The target was a putative nucleotidyltransferase from Cyanophyceae, the cyanobacteria. Its site combined a helical surface bearing both nonpolar and polar side chains, a neighboring strand, and loops with several acidic residues.

Target sequence: MSSLILSRQLQQTLKQLKQQLQNTYQDQLVNLILFGSQARGDAEPDSDVDILVILAKDVNPVAEIKHNNPLISGLSLETDQLINCIYLSEKDWHHLKTPLLQNIRKEGIFV

Starting minibinder, 88 residues: QTYDLAKYKKLNILAVVDKGKLKVKKVKAFPDDLDKGKYKIELKDNKLKVTPTDKDASKFKDLKNFKVGRKEADDGKIKVYATGYAEQ

Computed backbone of the complex, before any changes:
Amino acid sequence: MSSLILSRQLQQTLKQLKQQLQNTYQDQLVNLILFGSQARGDAEPDSDVDILVILAKDVNPVAEIKHNNPLISGLSLETDQLINCIYLSEKDWHHLKTPLLQNIRKEGIFV
Amino acid sequence: QTYDLAKYKKLNILAVVDKGKLKVKKVKAFPDDLDKGKYKIELKDNKLKVTPTDKDASKFKDLKNFKVGRKEADDGKIKVYATGYAEQ
Repeated sequence: MSSLILSRQLQQTLKQLKQQLQNTYQDQLVNLILFGSQARGDAEPDSDVDILVILAKDVNPVAEIKHNNPLISGLSLETDQLINCIYLSEKDWHHLKTPLLQNIRKEGIFV
Repeated sequence: QTYDLAKYKKLNILAVVDKGKLKVKKVKAFPDDLDKGKYKIELKDNKLKVTPTDKDASKFKDLKNFKVGRKEADDGKIKVYATGYAEQ
């Protein structure tokens, strides 16, 4: 049984992040996946929040980082959490078999 | 088009500016995990200057275009979130 219990603060942060990304991308937002130490359950109390953002469009990761910087910085400053988003197309999510993506498929938590 | 995720090299910084002095709270490198002790971080002219201080951090020397978000805290200090990333 996956009994990973996310902290109350993290749950609130993920809810806010999802709402804001949904407003930004609307139907292009396919999934949000929490990964890294928070998803594995070995996070320190103030560990960073690692998120994979899957979009129904072609993705240039640098362009998406620039586009979302006001949102991500604003939320990070509001919550005192260091939020890290990486962006990937749905096509690449299904196609790529890199070690990082395979770990996310194995250990990630859908938001 | 397929992206190599190693091209997601970036550095995220959470800091506070108090009386003109920058105090770094958290630093996170992606995909590698480096702590705040491995680089010197300075705020000048509304830009961050990040200088690696050891060989492990030097692999992030090509990061550019640090984007800085700010928010005034209730105590009058300025909270700062910054992201540096490699351009393609």

All structures and binding effects described here were computed, not measured.

## Mutant 1: K71V

K71V replaced a lysine in the binder's fifth strand that rested against target Leu77. The predicted consequence for complex formation was a loss, and no reliable pose emerged. Valine may have been too short to reach the leucine as lysine's long hydrocarbon stem had.

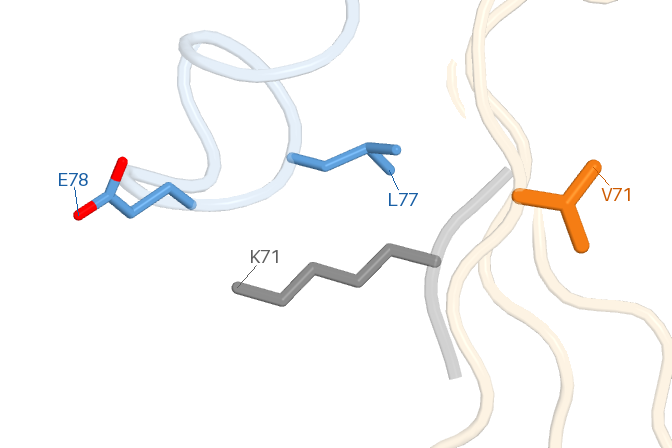
K71V near target Leu77 and Glu78, with the old side chain gray, the new one orange and target residues blue. Dashes in these pictures mark polar contacts in a single prediction; a bond that most other predictions lack is treated as absent in the text.

## Mutant 2: K10R/I13M/L14V/Y81R

In the binder's first strand, Lys10 hydrogen-bonded to target Asn84 and the Cys85 backbone, Ile13 grazed target Leu82, and Leu14 met target Asp80. In the sixth strand, Tyr81 lay against target Ser73, Ser76, Leu77 and Leu82 and hydrogen-bonded to the Ile83 backbone.

The K10R/I13M/L14V/Y81R form was predicted to perform far worse than the running best. It could not be placed with confidence, and no one of the four mutations could be singled out as the cause.

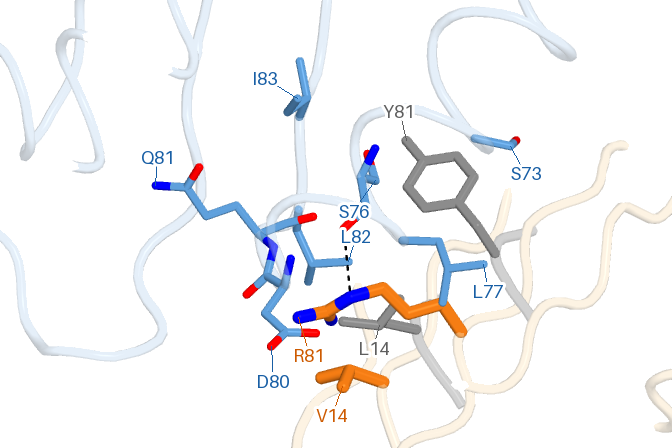
Y81R and L14V with target Ser73, Leu77, Asp80 and Leu82.

## Mutant 3: Y81F

Y81F removed the hydroxyl through which binder Tyr81 bonded to the backbone of target Ile83. In silico, affinity was about the same, and the mutation was not kept. Phenylalanine preserved the ring's packing and added target Ile72, while the binder's N-terminus lost contacts with target Leu96 and the Val59 backbone. With the ring in place, the hydroxyl appeared dispensable.

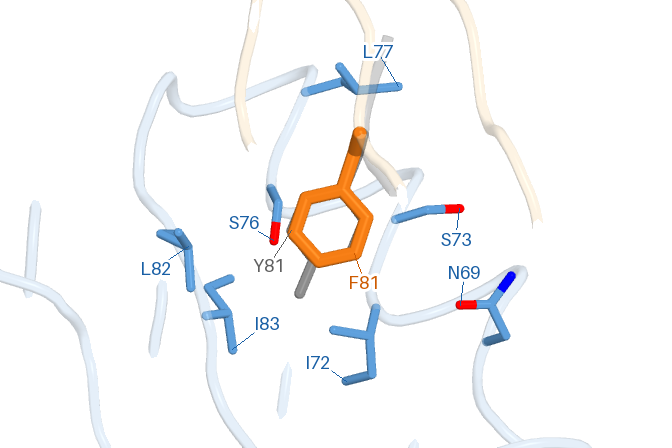
Y81F among target Ile72, Ser73, Leu77, Leu82 and Ile83.

## Mutant 4: Y85P

Binder Tyr85, in the sixth strand, covered Val62, Ile65 and Lys66 of the target helix. Given Y85P, the model expected greatly diminished binding and found no dependable pose. Proline lacks both the aromatic ring and a backbone amide hydrogen, so it may have cost packing and disturbed the sheet.

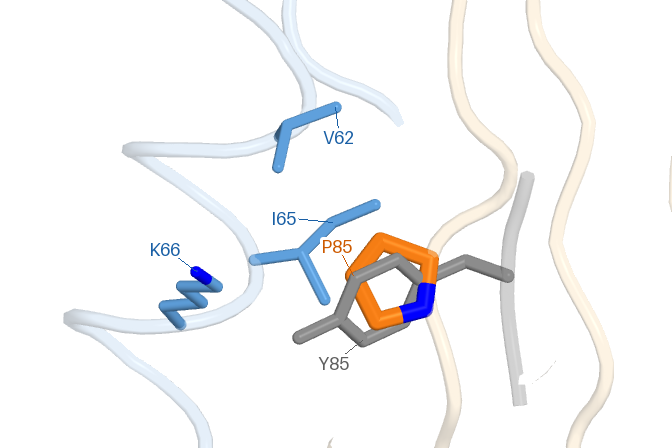
Y85P beside target Val62, Ile65 and Lys66.

## Mutant 5: I13W

I13W enlarged a first-strand binder residue that only brushed target Leu82. The prediction classed it as strongly affinity-reducing, with no settled pose. So slight a contact did not explain the loss, though tryptophan's bulk may have strained the binder's own fold.

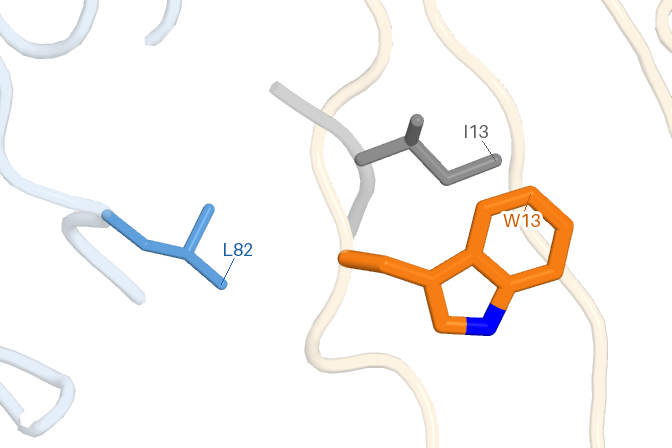
I13W beside target Leu82.

## Mutant 6: Y8A/V27A/V80P/Y85M

Binder Tyr8 sat against target Pro61, and binder Tyr85 against the same helix. Binder Val27 and Val80 skimmed target Leu82 and Leu77, respectively. Y8A/V27A/V80P/Y85M yielded a binder predicted to grip far less firmly than the running best, and its placement was uncertain. Losing two aromatic rings and putting proline into a strand were both plausible causes, but they could not be separated.

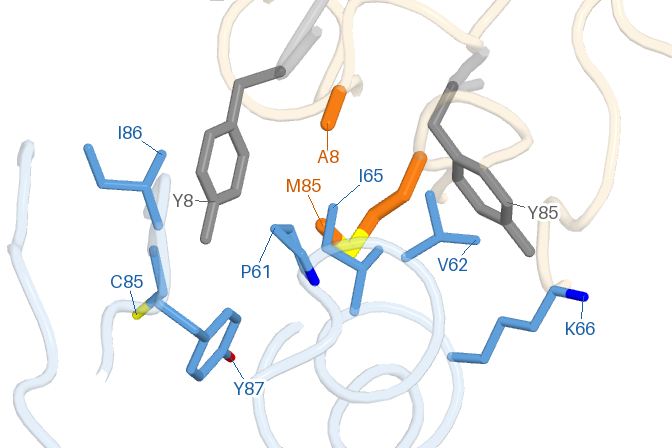
Y85M and Y8A, laid onto the earlier design's pose, with target Pro61, Val62, Ile65 and Lys66.

## Mutant 7: N12K

N12K altered a first-strand binder asparagine that touched target Leu82. The computed result was a large loss in binding, with no trustworthy pose. A long, charged side chain may have fitted poorly where a compact, neutral one had met the leucine.

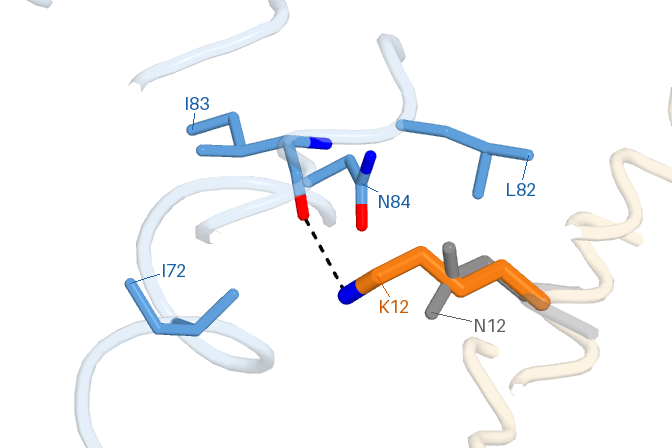
N12K with target Ile72, Leu82, Ile83 and Asn84.

## Mutant 8: K71N/K79F

Binder Lys71 and Lys79 both leaned on target Leu77. Lys79, in the sixth strand, also hydrogen-bonded to that leucine's backbone and formed a salt bridge with target Asp80. In the model, the K71N/K79F form performed far worse than the running best and had no reliable placement. Phenylalanine could supply neither polar interaction, although shortening residue 71 may also have mattered.

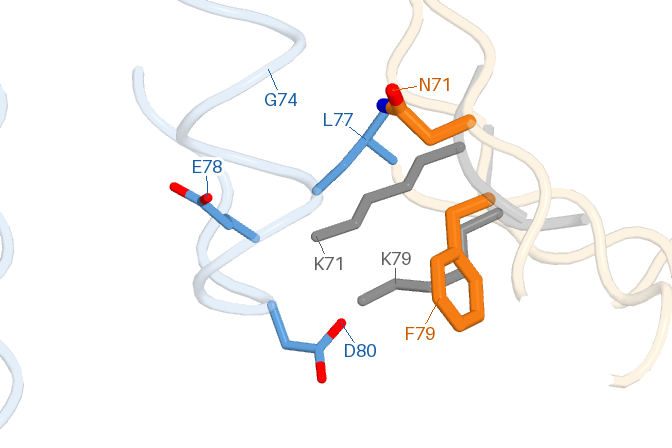
K79F and K71N, laid onto the earlier design's pose, with target Leu77, Glu78 and Asp80.

## Mutant 9: K71M

K71M exchanged the binder lysine lying on target Leu77 for an uncharged residue of similar length. In silico, it lowered affinity and left the pose unresolved. Since methionine and valine both fell short, reach alone seemed an insufficient explanation. Lysine's charge may have suited the acidic surroundings, which included target Glu78.

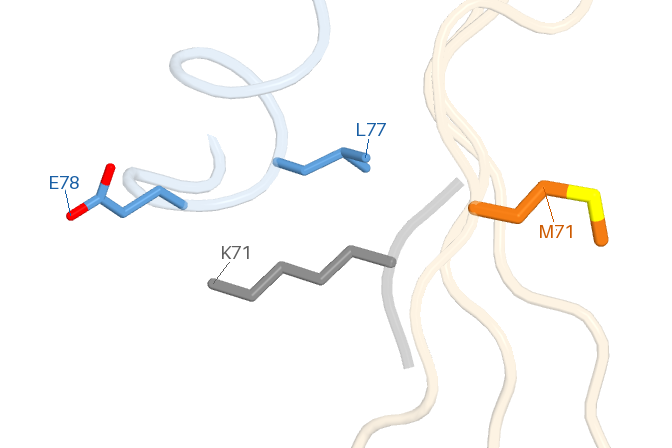
K71M near target Leu77 and Glu78.

## Mutant 10: K26R

Lys26, in the binder's second strand, hydrogen-bonded to the backbones of target Asp46 and Asp80 and contacted target Asp46 and Leu82. Given K26R, the model expected improved binding, and this mutant replaced the starting design as the running best.

Arginine retained only the interactions with target Asp46, and some contacts near the binder's N-terminus disappeared. Its broad, positive guanidinium group may have suited the acidic loop, but the contacts did not account for the gain.

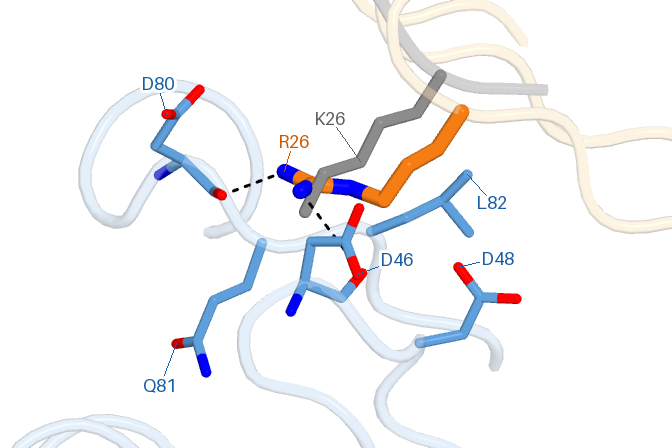
K26R with target Asp46, Asp48, Asp80 and Leu82.

## Mutant 11: G69H

G69H added a side chain where a glycine in the binder's fifth strand scarcely reached target Ser73 and Leu77. It was predicted to be affinity-enhancing and was carried forward. Histidine hydrogen-bonded to target Asn69 and Ser73 and nestled against the serine, while binder Tyr8 gained contact with target Ile65. The ring probably filled a gap beside a polar stretch of the helix.

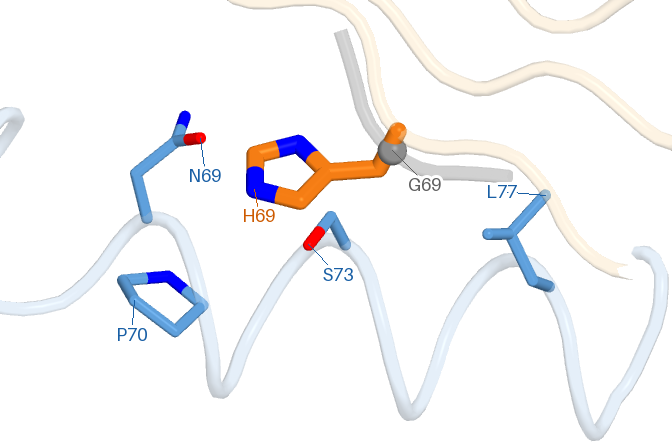
G69H with target Asn69, Pro70, Ser73 and Leu77.

## Mutant 12: K79V

Binder Lys79 engaged target Asp80 and both the side chain and backbone of target Leu77. K79V yielded a binder expected to hold the target far less firmly than the running best. Valine still touched the leucine, but the hydrogen bond and salt bridge were gone, and new contacts at the binder's N-terminus did not compensate. This suggested that lysine's charged tip was its important part.

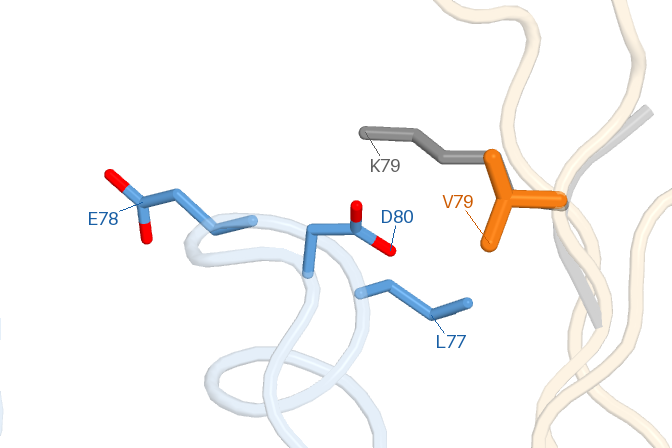
K79V with target Leu77, Glu78 and Asp80.

## Mutant 13: K25R/R70Y/K71N/K79Y

K25R/R70Y/K71N/K79Y replaced both binder lysines at target Leu77, along with binder Lys25 and Arg70, which lightly touched target Asp80 and Leu77, respectively. The predicted effect on complex formation was a large loss, and no convincing pose remained. This agreed with the single mutants at binder positions 71 and 79, although the individual contributions were unknown.

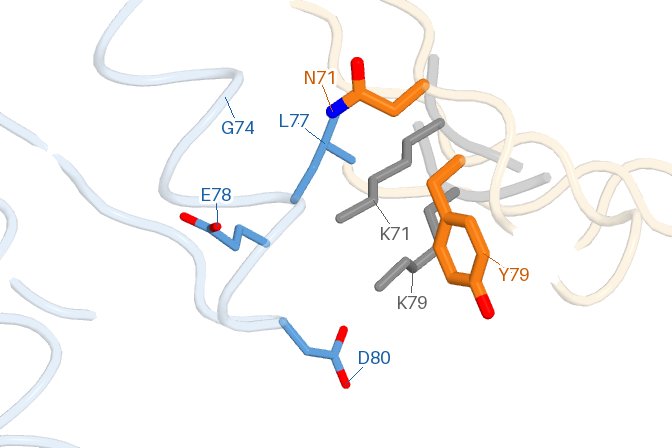
K79Y and K71N with target Gly74, Leu77, Glu78 and Asp80.

## Mutant 14: R26G

In the running best, binder Arg26 bonded to the backbone of target Asp46, contacted target Asp46 and Leu82, and formed a salt bridge with target Asp48. The R26G form was modelled as roughly on a par with that design and was not adopted.

Glycine only grazed target Leu82, and binder Asn12 lost its contact there. The contacts did not explain this tolerance, a reminder that a visible salt bridge need not contribute much.

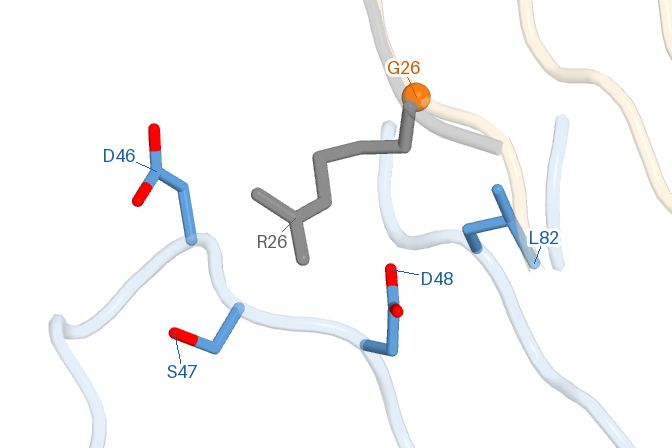
R26G with target Asp46, Ser47, Asp48 and Leu82.

## Mutant 15: K77R

K77R changed a sixth-strand binder lysine that had no consistent partner on the target. In silico, it left affinity essentially unaltered and was not retained. Arginine found no steady partner either, and conserving charge away from the interface presumably disturbed little.

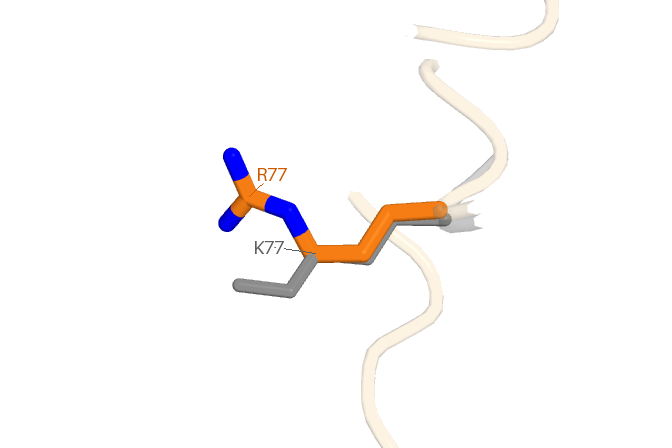
K77R, with no target residue close enough to be drawn.

## Mutant 16: V27L/D56E/Y81R/T83V

Binder Tyr81 spanned the target helix and the Ile83 backbone, and binder Thr83, on the same strand, hydrogen-bonded to target Asn69. Binder Val27 brushed target Asp48 and Leu82, while Asp56, in a binder loop, made no lasting contact. Given V27L/D56E/Y81R/T83V, the model expected improved binding, and all four mutations were carried forward.

Binder Arg81 kept the bond to the target Ile83 backbone, added hydrogen bonds to target Asn69 and Ser73, and lay along target Ile72, Ser73 and Leu77. Binder His69 gave up its own hydrogen bonds but gained contact with target Pro70. Binder Val83 merely grazed target Asn69, binder Tyr85 lost target Lys66, and contacts at binder positions 27 and 56 were unchanged.

Arginine's long stem and multiple donors may have tied the target's helix and strand together, but no mutant isolated its effect. Y81R had also appeared in mutant 2, so the surrounding residues evidently mattered.

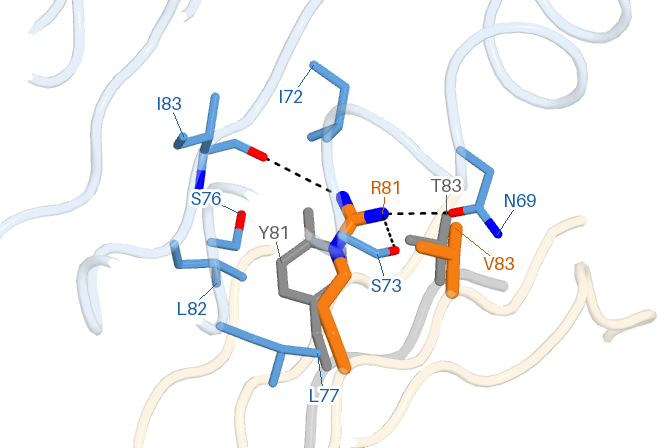
Y81R and T83V with target Asn69, Ile72, Ser73, Leu77 and Ile83.

## Mutant 17: L5K/R70Y

Leu5, in a binder loop, rested on target Leu100, and binder Arg70, in the fifth strand, skimmed target Leu77. L5K/R70Y yielded a binder predicted to grip more firmly than the running best, and both mutations were kept. The lysine made no steady target contact and the tyrosine remained marginal, so the contacts left the gain unexplained.

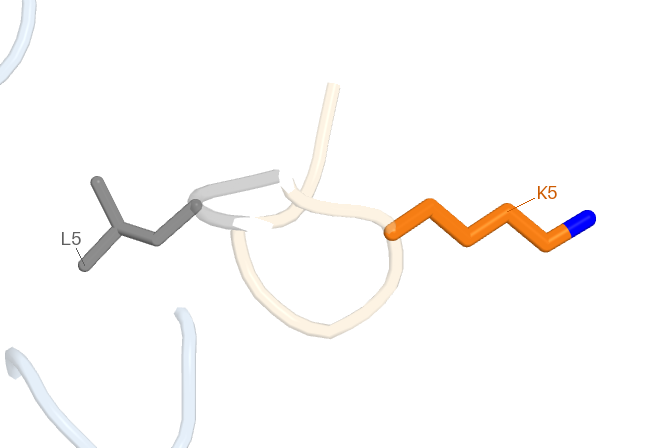
L5K, with the old binder laid onto the new pose and no target residue close enough to be drawn.

## What the predictions favored

Mutant 17 was the best overall, carrying L5K/K26R/V27L/D56E/G69H/R70Y/Y81R/T83V. Its predicted binding was far better than that of the starting design, and its interface was modelled with confidence.

Final sequence: QTYDKAKYKKLNILAVVDKGKLKVKRLKAFPDDLDKGKYKIELKDNKLKVTPTDKEASKFKDLKNFKVHYKEADDGKIKVRAVGYAEQ

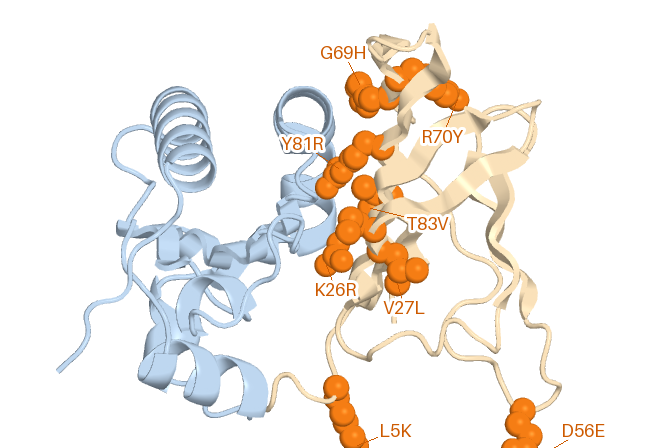
The whole final complex, with the target pale blue, the binder pale orange and side chains that differ from the start as orange spheres.

The predictions favored lysines at binder positions 71 and 79, offering hydrocarbon to target Leu77 and positive charge near target Glu78 and Asp80. At target Asn69 and Ser73, they favored polar side chains that could also pack: histidine at binder position 69 and, with its accompanying mutations, arginine at 81, where either tyrosine or phenylalanine had served in the starting design.

Binder Tyr8, Phe66 and Tyr85 covered the nonpolar patch around target Val62, while binder Lys10, Asn12 and Leu14 supplied hydrogen bonds and packing around target Leu82 and Asn84, though few of these were tested alone. Binder position 26 favored arginine over lysine yet tolerated glycine. The changes to avoid, by these predictions, were uncharged replacements at binder positions 71 and 79, proline in the sixth strand, lysine at 12 and tryptophan at 13.